Student: The target is the sulfur carrier protein ThiS from Vibrio: MSDTEIRFNDKPLVLEKPTSVEQLVKEQELPETGFAIALNNKVLPRSKWADKQLEHGDSVNLFRAIAGG

The starting nanobody, numbered sequentially along its chain, is: QVQLVESGGGLVQAGDSLTLSCAASGRTSIIKNMGWFRQHPGKEREFVASIYLSIGVRYYADSVKGRFTISRDDVKNMVYLQMNSLKPEDTAVYYCAASLRGPLSTKPEDYDYWGQGTQVTVSS

Folding the sequences together gives this model.
Amino acid sequence: MSDTEIRFNDKPLVLEKPTSVEQLVKEQELPETGFAIALNNKVLPRSKWADKQLEHGDSVNLFRAIAGG
Amino acid sequence: QVQLVESGGGLVQAGDSLTLSCAASGRTSIIKNMGWFRQHPGKEREFVASIYLSIGVRYYADSVKGRFTISRDDVKNMVYLQMNSLKPEDTAVYYCAASLRGPLSTKPEDYDYWGQGTQVTVSS
């Protein structure tokens, strides 16, 4: 298995090497607060981002975490 | 500043393969993403493929996914576009582009440096 494919906000991304949720999110240059990450339709707490390795078929969605939005 | 030079374009037959190369020089350490765009006659530039240089994450336009592969050689500061199963509708000028920003983007305005373009013509 040479490639892992995931979806990030519905875009199909191909990973060359093991990549954590934290690594992917850091490349998005997001602010420190005000957003959340869902992995496979479940909110993934920020404390778990570094330990969660992306697997083939994973769906990652970024959304606002601020009430009223 | 960064300079990008494309090469490898040419005239090929439908079904053929072709590899484009992009040589980056200058302050290449500040580049975060590189990609390929193409411009069909009379159209705006459209996204083809891109890669995060830091972590090797790649993204492809739907029209080329499965046929084109973006790759890189960090030692040579090269990015490549392997184009397989070429079709006449792939005929375009292909541009290499580099972004100093982290998010992958399909929009030309999000890329800071551009090459001169290389013509690819696919005949039936």

Tutor: Every structure and binding outcome here is a computational prediction, not a measurement.

Student: What happens with I55P and R101L in the nanobody?

Tutor: This mutant ranks lower than the starting design, which remains our template. Originally, I55 in CDR2 rests against target E27, and R101 in CDR3 grazes target E29. The mutant has no reliable pose. Proline may distort the loop, and leucine removes a positive charge near an acid, but either could be responsible.

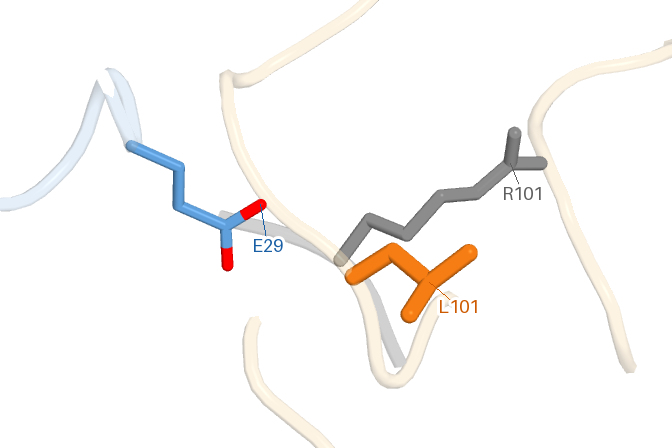
R101L near target E29, overlaid on the template's pose, with the old side chain gray, the new one orange and target residues blue. Throughout, dashed lines are the polar contacts of just the one model drawn; the description keeps to bonds found in a majority of the models.

Student: How about K32D with V57F?

Tutor: It also ranks lower, with no dependable placement. K32 in CDR1 normally forms a salt bridge with target E29, which aspartate would repel. V57 in CDR2 lies against target L13 and L15, where phenylalanine may be too bulky.

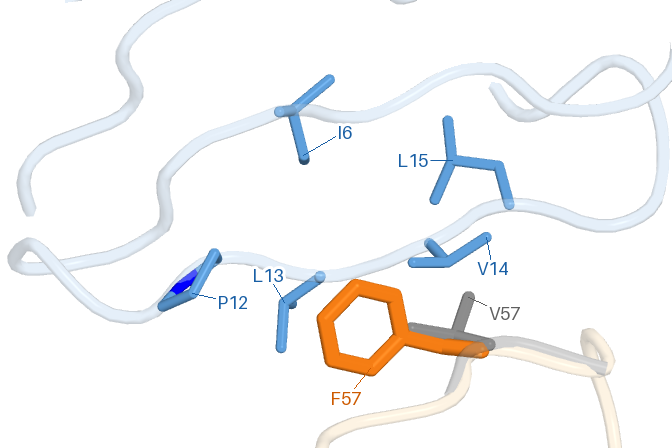
V57F overlaid on the template's pose, beside target L13 and L15.

Student: And S54R?

Tutor: The ranking is about level, so the template stays. This CDR2 serine hydrogen bonds to target E27. Arginine lies along that glutamate and forms a salt bridge, apparently an even trade in this setting.

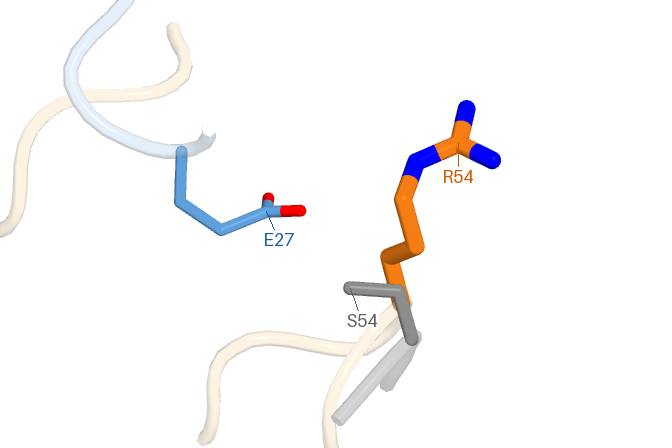
S54R beside target E27.

Student: What do T106D and D112A do?

Tutor: Together they rank higher and become the template. Neither CDR3 position holds a steady target contact before or after, and the bridge from K32 to target E29 disappears, so the contacts don't explain the gain.

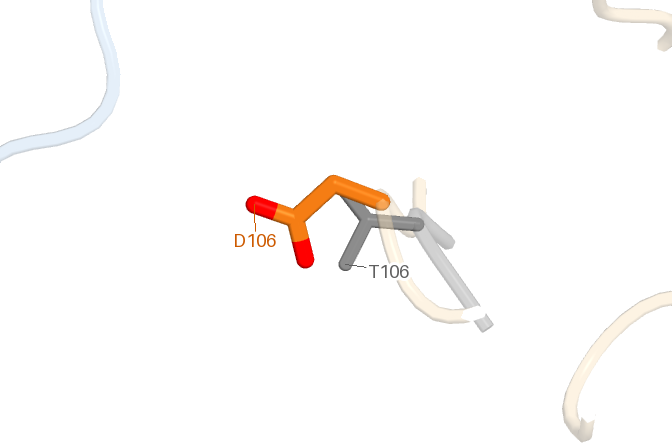
T106D, with no target residue close enough to draw.

Student: What about R58K with G102N?

Tutor: That pair ranks lower. R58 in CDR2 bridges to target D3, leans on target V14 and pairs with its backbone. Lysine keeps the backbone hydrogen bond but loses the rest, settling against target E16. In CDR3, N102 retains glycine's backbone bond to target E29 and adds contact with target E27 and E29. More contact is not necessarily better.

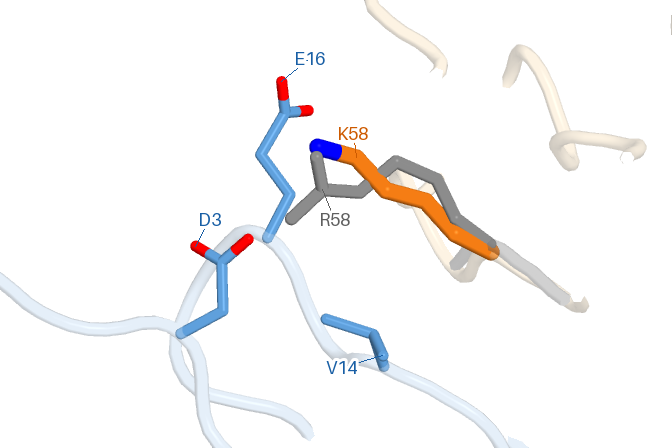
R58K among target D3, V14 and E16.

Student: Suppose we combine Y52N and S54R.

Tutor: The mutant ranks higher, and both mutations enter the template. Y52 in CDR2 rested on target E27 and hydrogen bonded to target Q28, whereas the smaller asparagine bonds directly to E27. R54 adds its salt bridge to the same glutamate, and K32 regains target E29. Since S54R alone made little difference earlier, I infer that N52 helps, perhaps by giving arginine room.

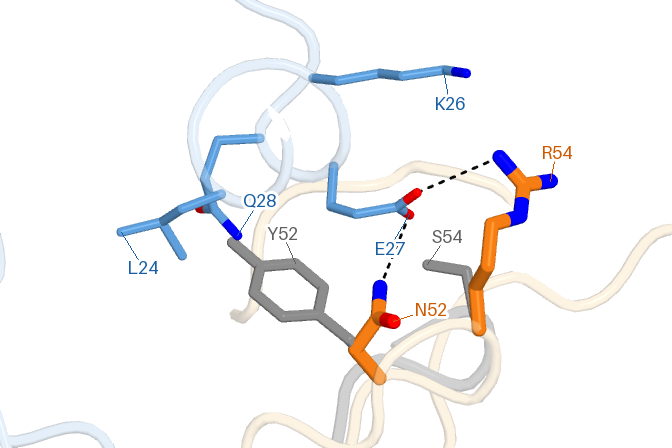
Y52N and S54R near target L24, K26, E27 and Q28.

Student: How does K32G with G56Y fare?

Tutor: It ranks far lower. Glycine at 32 gives up the bridge to target E29. G56 in CDR2 only brushed target V14 and E16, while tyrosine presses against target E16 and K17. The nanobody also loses framework R72's bridge to target E16 and G102's bond to target E29. The ring apparently cannot make up for those polar contacts, and may displace some.

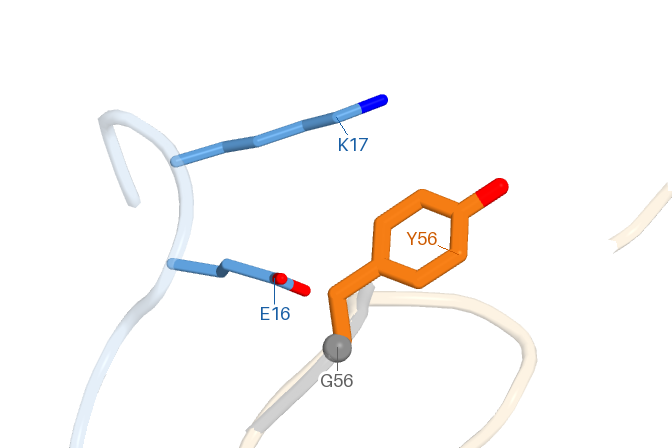
G56Y beside target E16 and K17.

Student: And R58K paired with G102Q?

Tutor: There is little change in rank, so we keep the template. K58 again holds the target V14 backbone and trades target D3 for contact with E16. Q102 lies against target E29 without glycine's backbone bond. K32 loses its bridge, and R72 comes near the like-charged target K17. The contacts don't show why these losses are tolerated.

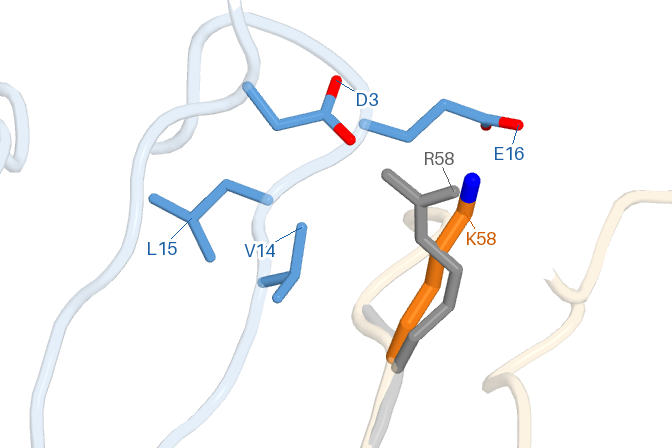
R58K with target D3, V14, L15 and E16.

Student: What does R101K do?

Tutor: It ranks about the same and isn't adopted. Both side chains are positive and only skim target E29, so little changes.

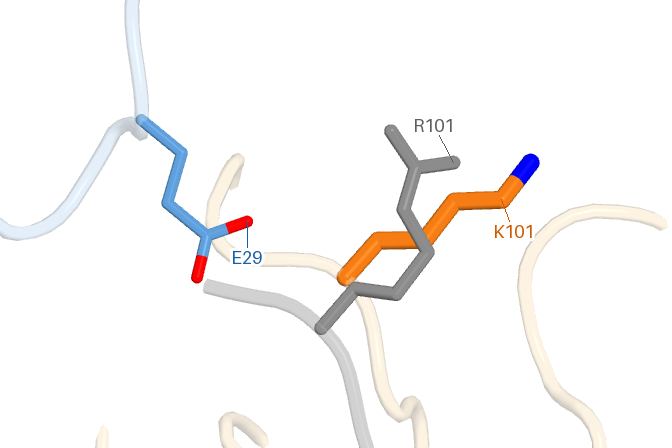
R101K near target E29.

Student: What about G56Q and V57G?

Tutor: They rank far lower, and the model finds no convincing pose. Glycine at 57 removes the side chain that covers target L13 and L15, while glutamine at 56 adds bulk near target V14 and E16. Lost hydrophobic contact and crowding are both plausible causes.

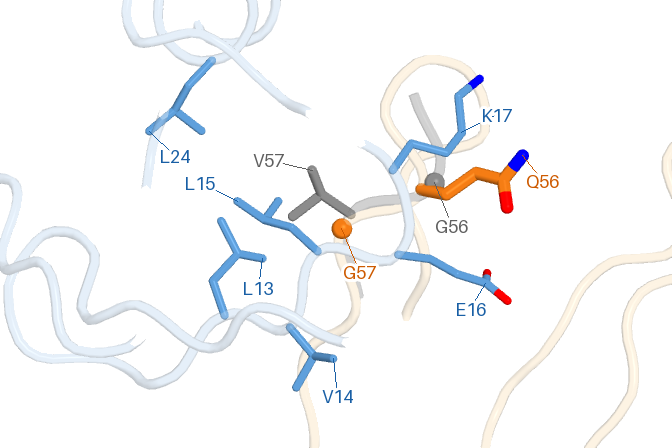
G56Q and V57G along target L13 through K17, with L24.

Student: Then V57L with R101N?

Tutor: The rank holds roughly steady, as does the template. L57 leaves target L13 and L15 for Q28, and N101 grazes target E29 as arginine did. Nanobody Y59 loses target L13, but I55 reaches target K17 and the L104 backbone bonds to target Q28. These shifts may offset one another.

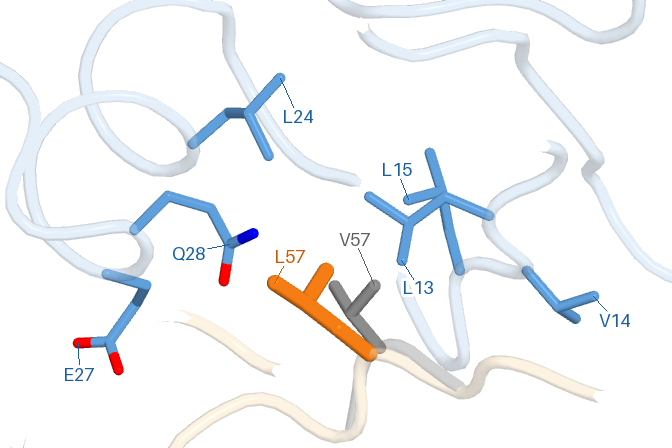
V57L among target L13, L15 and Q28.

Student: How about R54Y?

Tutor: This mutant ranks far lower. Tyrosine still lies against target E27 but cannot form arginine's salt bridge. Serine, which hydrogen bonded to E27, was adequate in the starting design, so I infer that this position needs a polar partner for the carboxylate, and that contact from a ring is not enough.

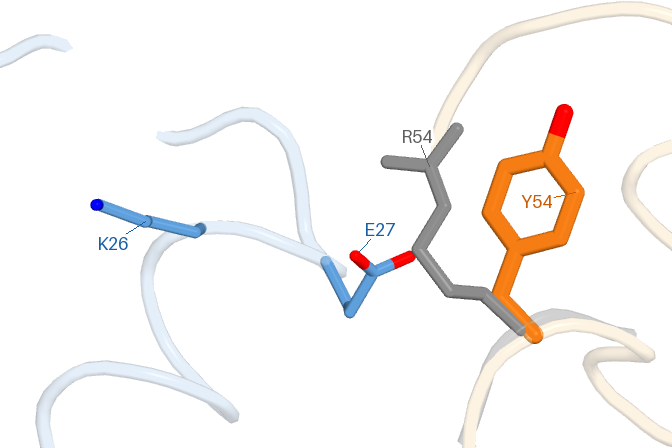
R54Y beside target K26 and E27.

Student: And G102E?

Tutor: It too ranks far lower. The backbone bond to target E29 survives, but the new side chain sits against target E27 and E29, bringing negative charge close to E27. K32 also loses its bridge. Neutral glutamine, of similar size, was tolerated alongside R58K, which points to repulsion.

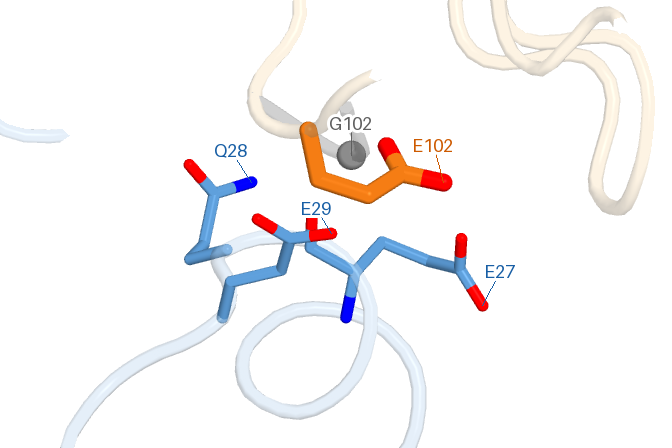
G102E near target E27, Q28 and E29.

Student: What happens with I55H and R58Y?

Tutor: The pair ranks far lower. H55 rests on target E27 as isoleucine did. Y58 keeps its contacts with target V14 and hydrogen bonds to target E16, but has no bridge to target D3. Nanobody F47 and Y59 pick up target K11 and F8, respectively, while N52 loses its bond to target E27 and R54 stops lying along it. This suggests a shift that loosens the hold on E27.

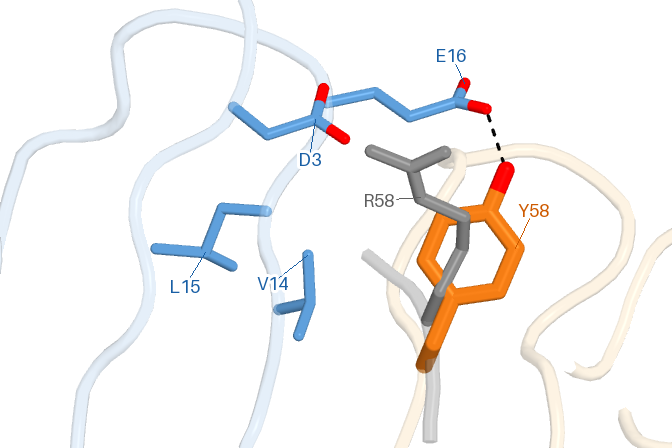
R58Y with target D3, V14, L15 and E16.

Student: What does R58K do by itself?

Tutor: It ranks about even with the template, which we keep. Lysine preserves the backbone pairing with target V14 and touches V14 and E16, while R72 nears target K17. The bridge to target D3 goes, so it seems dispensable. That casts suspicion on G102N in the earlier pair, although the template differed then.

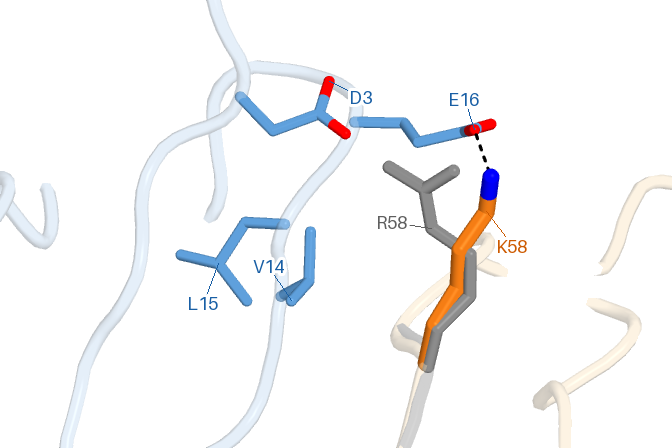
R58K alone, near target D3, V14 and E16.

Student: And L104R?

Tutor: The rank is far lower, with no trustworthy pose. L104 in CDR3 only lightly touches target L13 and Q28, yet the position is sensitive. Arginine may sit poorly near that leucine and the positive target K11, or leucine may support the loop's shape.

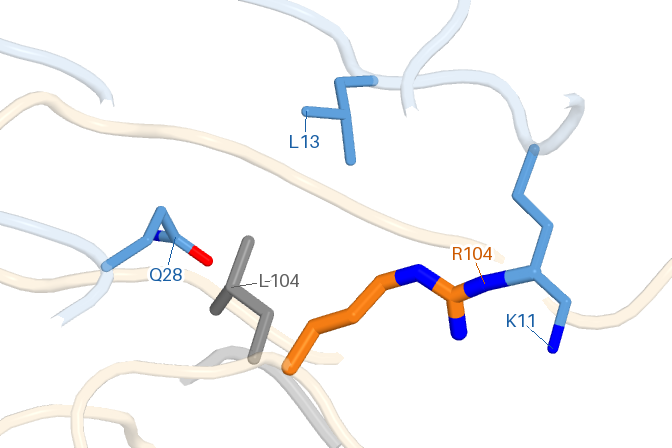
L104R near target K11, L13 and Q28.

Student: What about I55Q with L104Q?

Tutor: Again the mutant ranks far lower and cannot be placed reliably. Polar amides replace two hydrophobic side chains, one against target E27 and one near target L13 and Q28. This fits a preference for nonpolar residues, without separating the two positions.

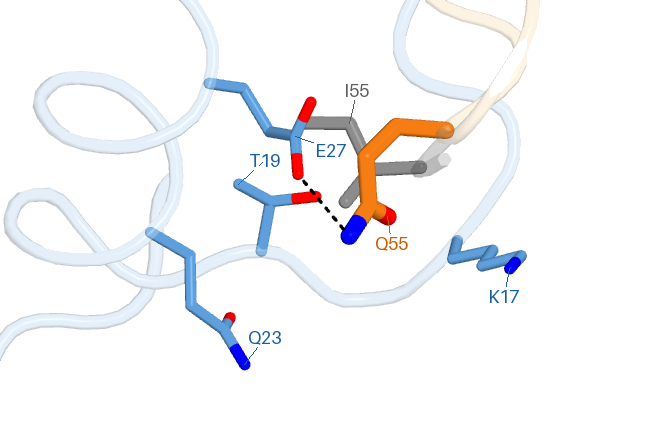
I55Q among target K17, T19, Q23 and E27.

Student: How does N33T fare?

Tutor: It ranks higher and becomes the template. Neither residue at this CDR1 position steadily contacts the target, and R72 now sits near the like-charged target K17, so the contacts offer no explanation. Threonine might help shape the loop beside K32.

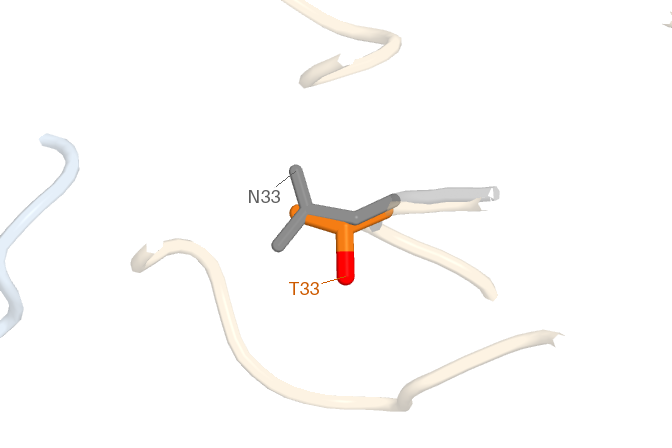
N33T, with no target residue near enough to show.

Student: And V57L with R58W?

Tutor: That combination ranks far lower. L57 again moves from target L13 and L15 to Q28. In this template R58 bridges to target E16, and tryptophan loses that bridge while keeping the target V14 backbone bond. New backbone bonds link G56 to target E16, and G102 and L104 to target Q28. However, K32 loses target E29, Y60 loses target V14, and L104 loses target K11. V57L was tolerated with R101N, so tryptophan is the likelier cause.

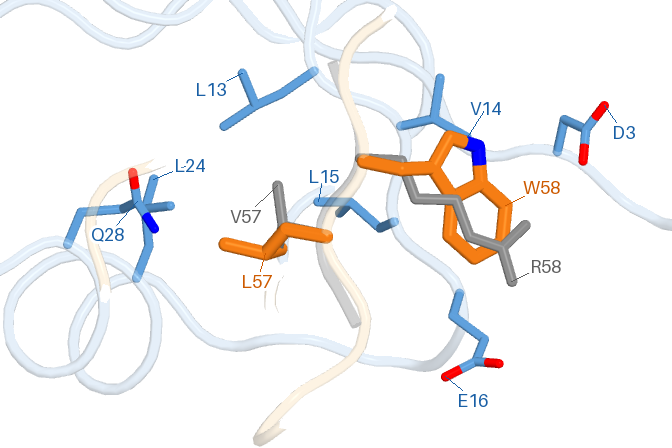
V57L and R58W near target L13, V14, L15, E16 and Q28.

Student: Which design is best overall?

Tutor: The template carrying N33T, Y52N, S54R, T106D and D112A. It ranks far higher than the start, and its interface is predicted with confidence: QVQLVESGGGLVQAGDSLTLSCAASGRTSIIKTMGWFRQHPGKEREFVASINLRIGVRYYADSVKGRFTISRDDVKNMVYLQMNSLKPEDTAVYYCAASLRGPLSDKPEDYAYWGQGTQVTVSS

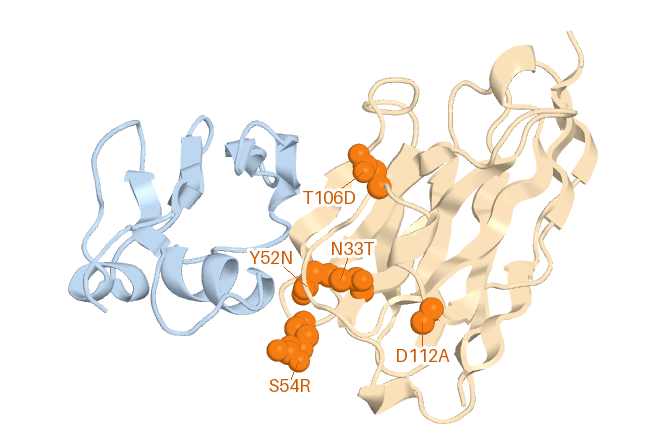
The final complex, with the target pale blue, the nanobody pale orange and the mutated side chains as orange spheres.

Student: So what does this target want from a binder?

Tutor: The predictions favor positive and hydrogen-bonding side chains facing its acids. Target E27 takes a small amide at nanobody position 52 and arginine at 54, with I55 alongside. Target E29 pairs with K32, R101 and the G102 backbone, while P103 covers target Q28 and E29. Position 101 tolerates some variation.

Along the target's K11 to L15 strand, they favor backbone pairing and close packing. Nanobody position 58 bonds to the target V14 backbone and suits arginine or lysine. A modest aliphatic residue at 57 and tyrosines at 59 and 60 cover the strand, and L104 bonds through its backbone to target K11. Salt bridges from R58 and R72 to target E16, and from framework K65 to target E5, complete the interface.

They disfavor an acid at 102, tyrosine at 54 and arginine at 104. Paired mutations also suggest avoiding rings at 58, enlarging G56, and replacing K32 or I55. Finally, residues without target contacts deserve attention, since T33, and D106 with A112, improve the predicted ranking.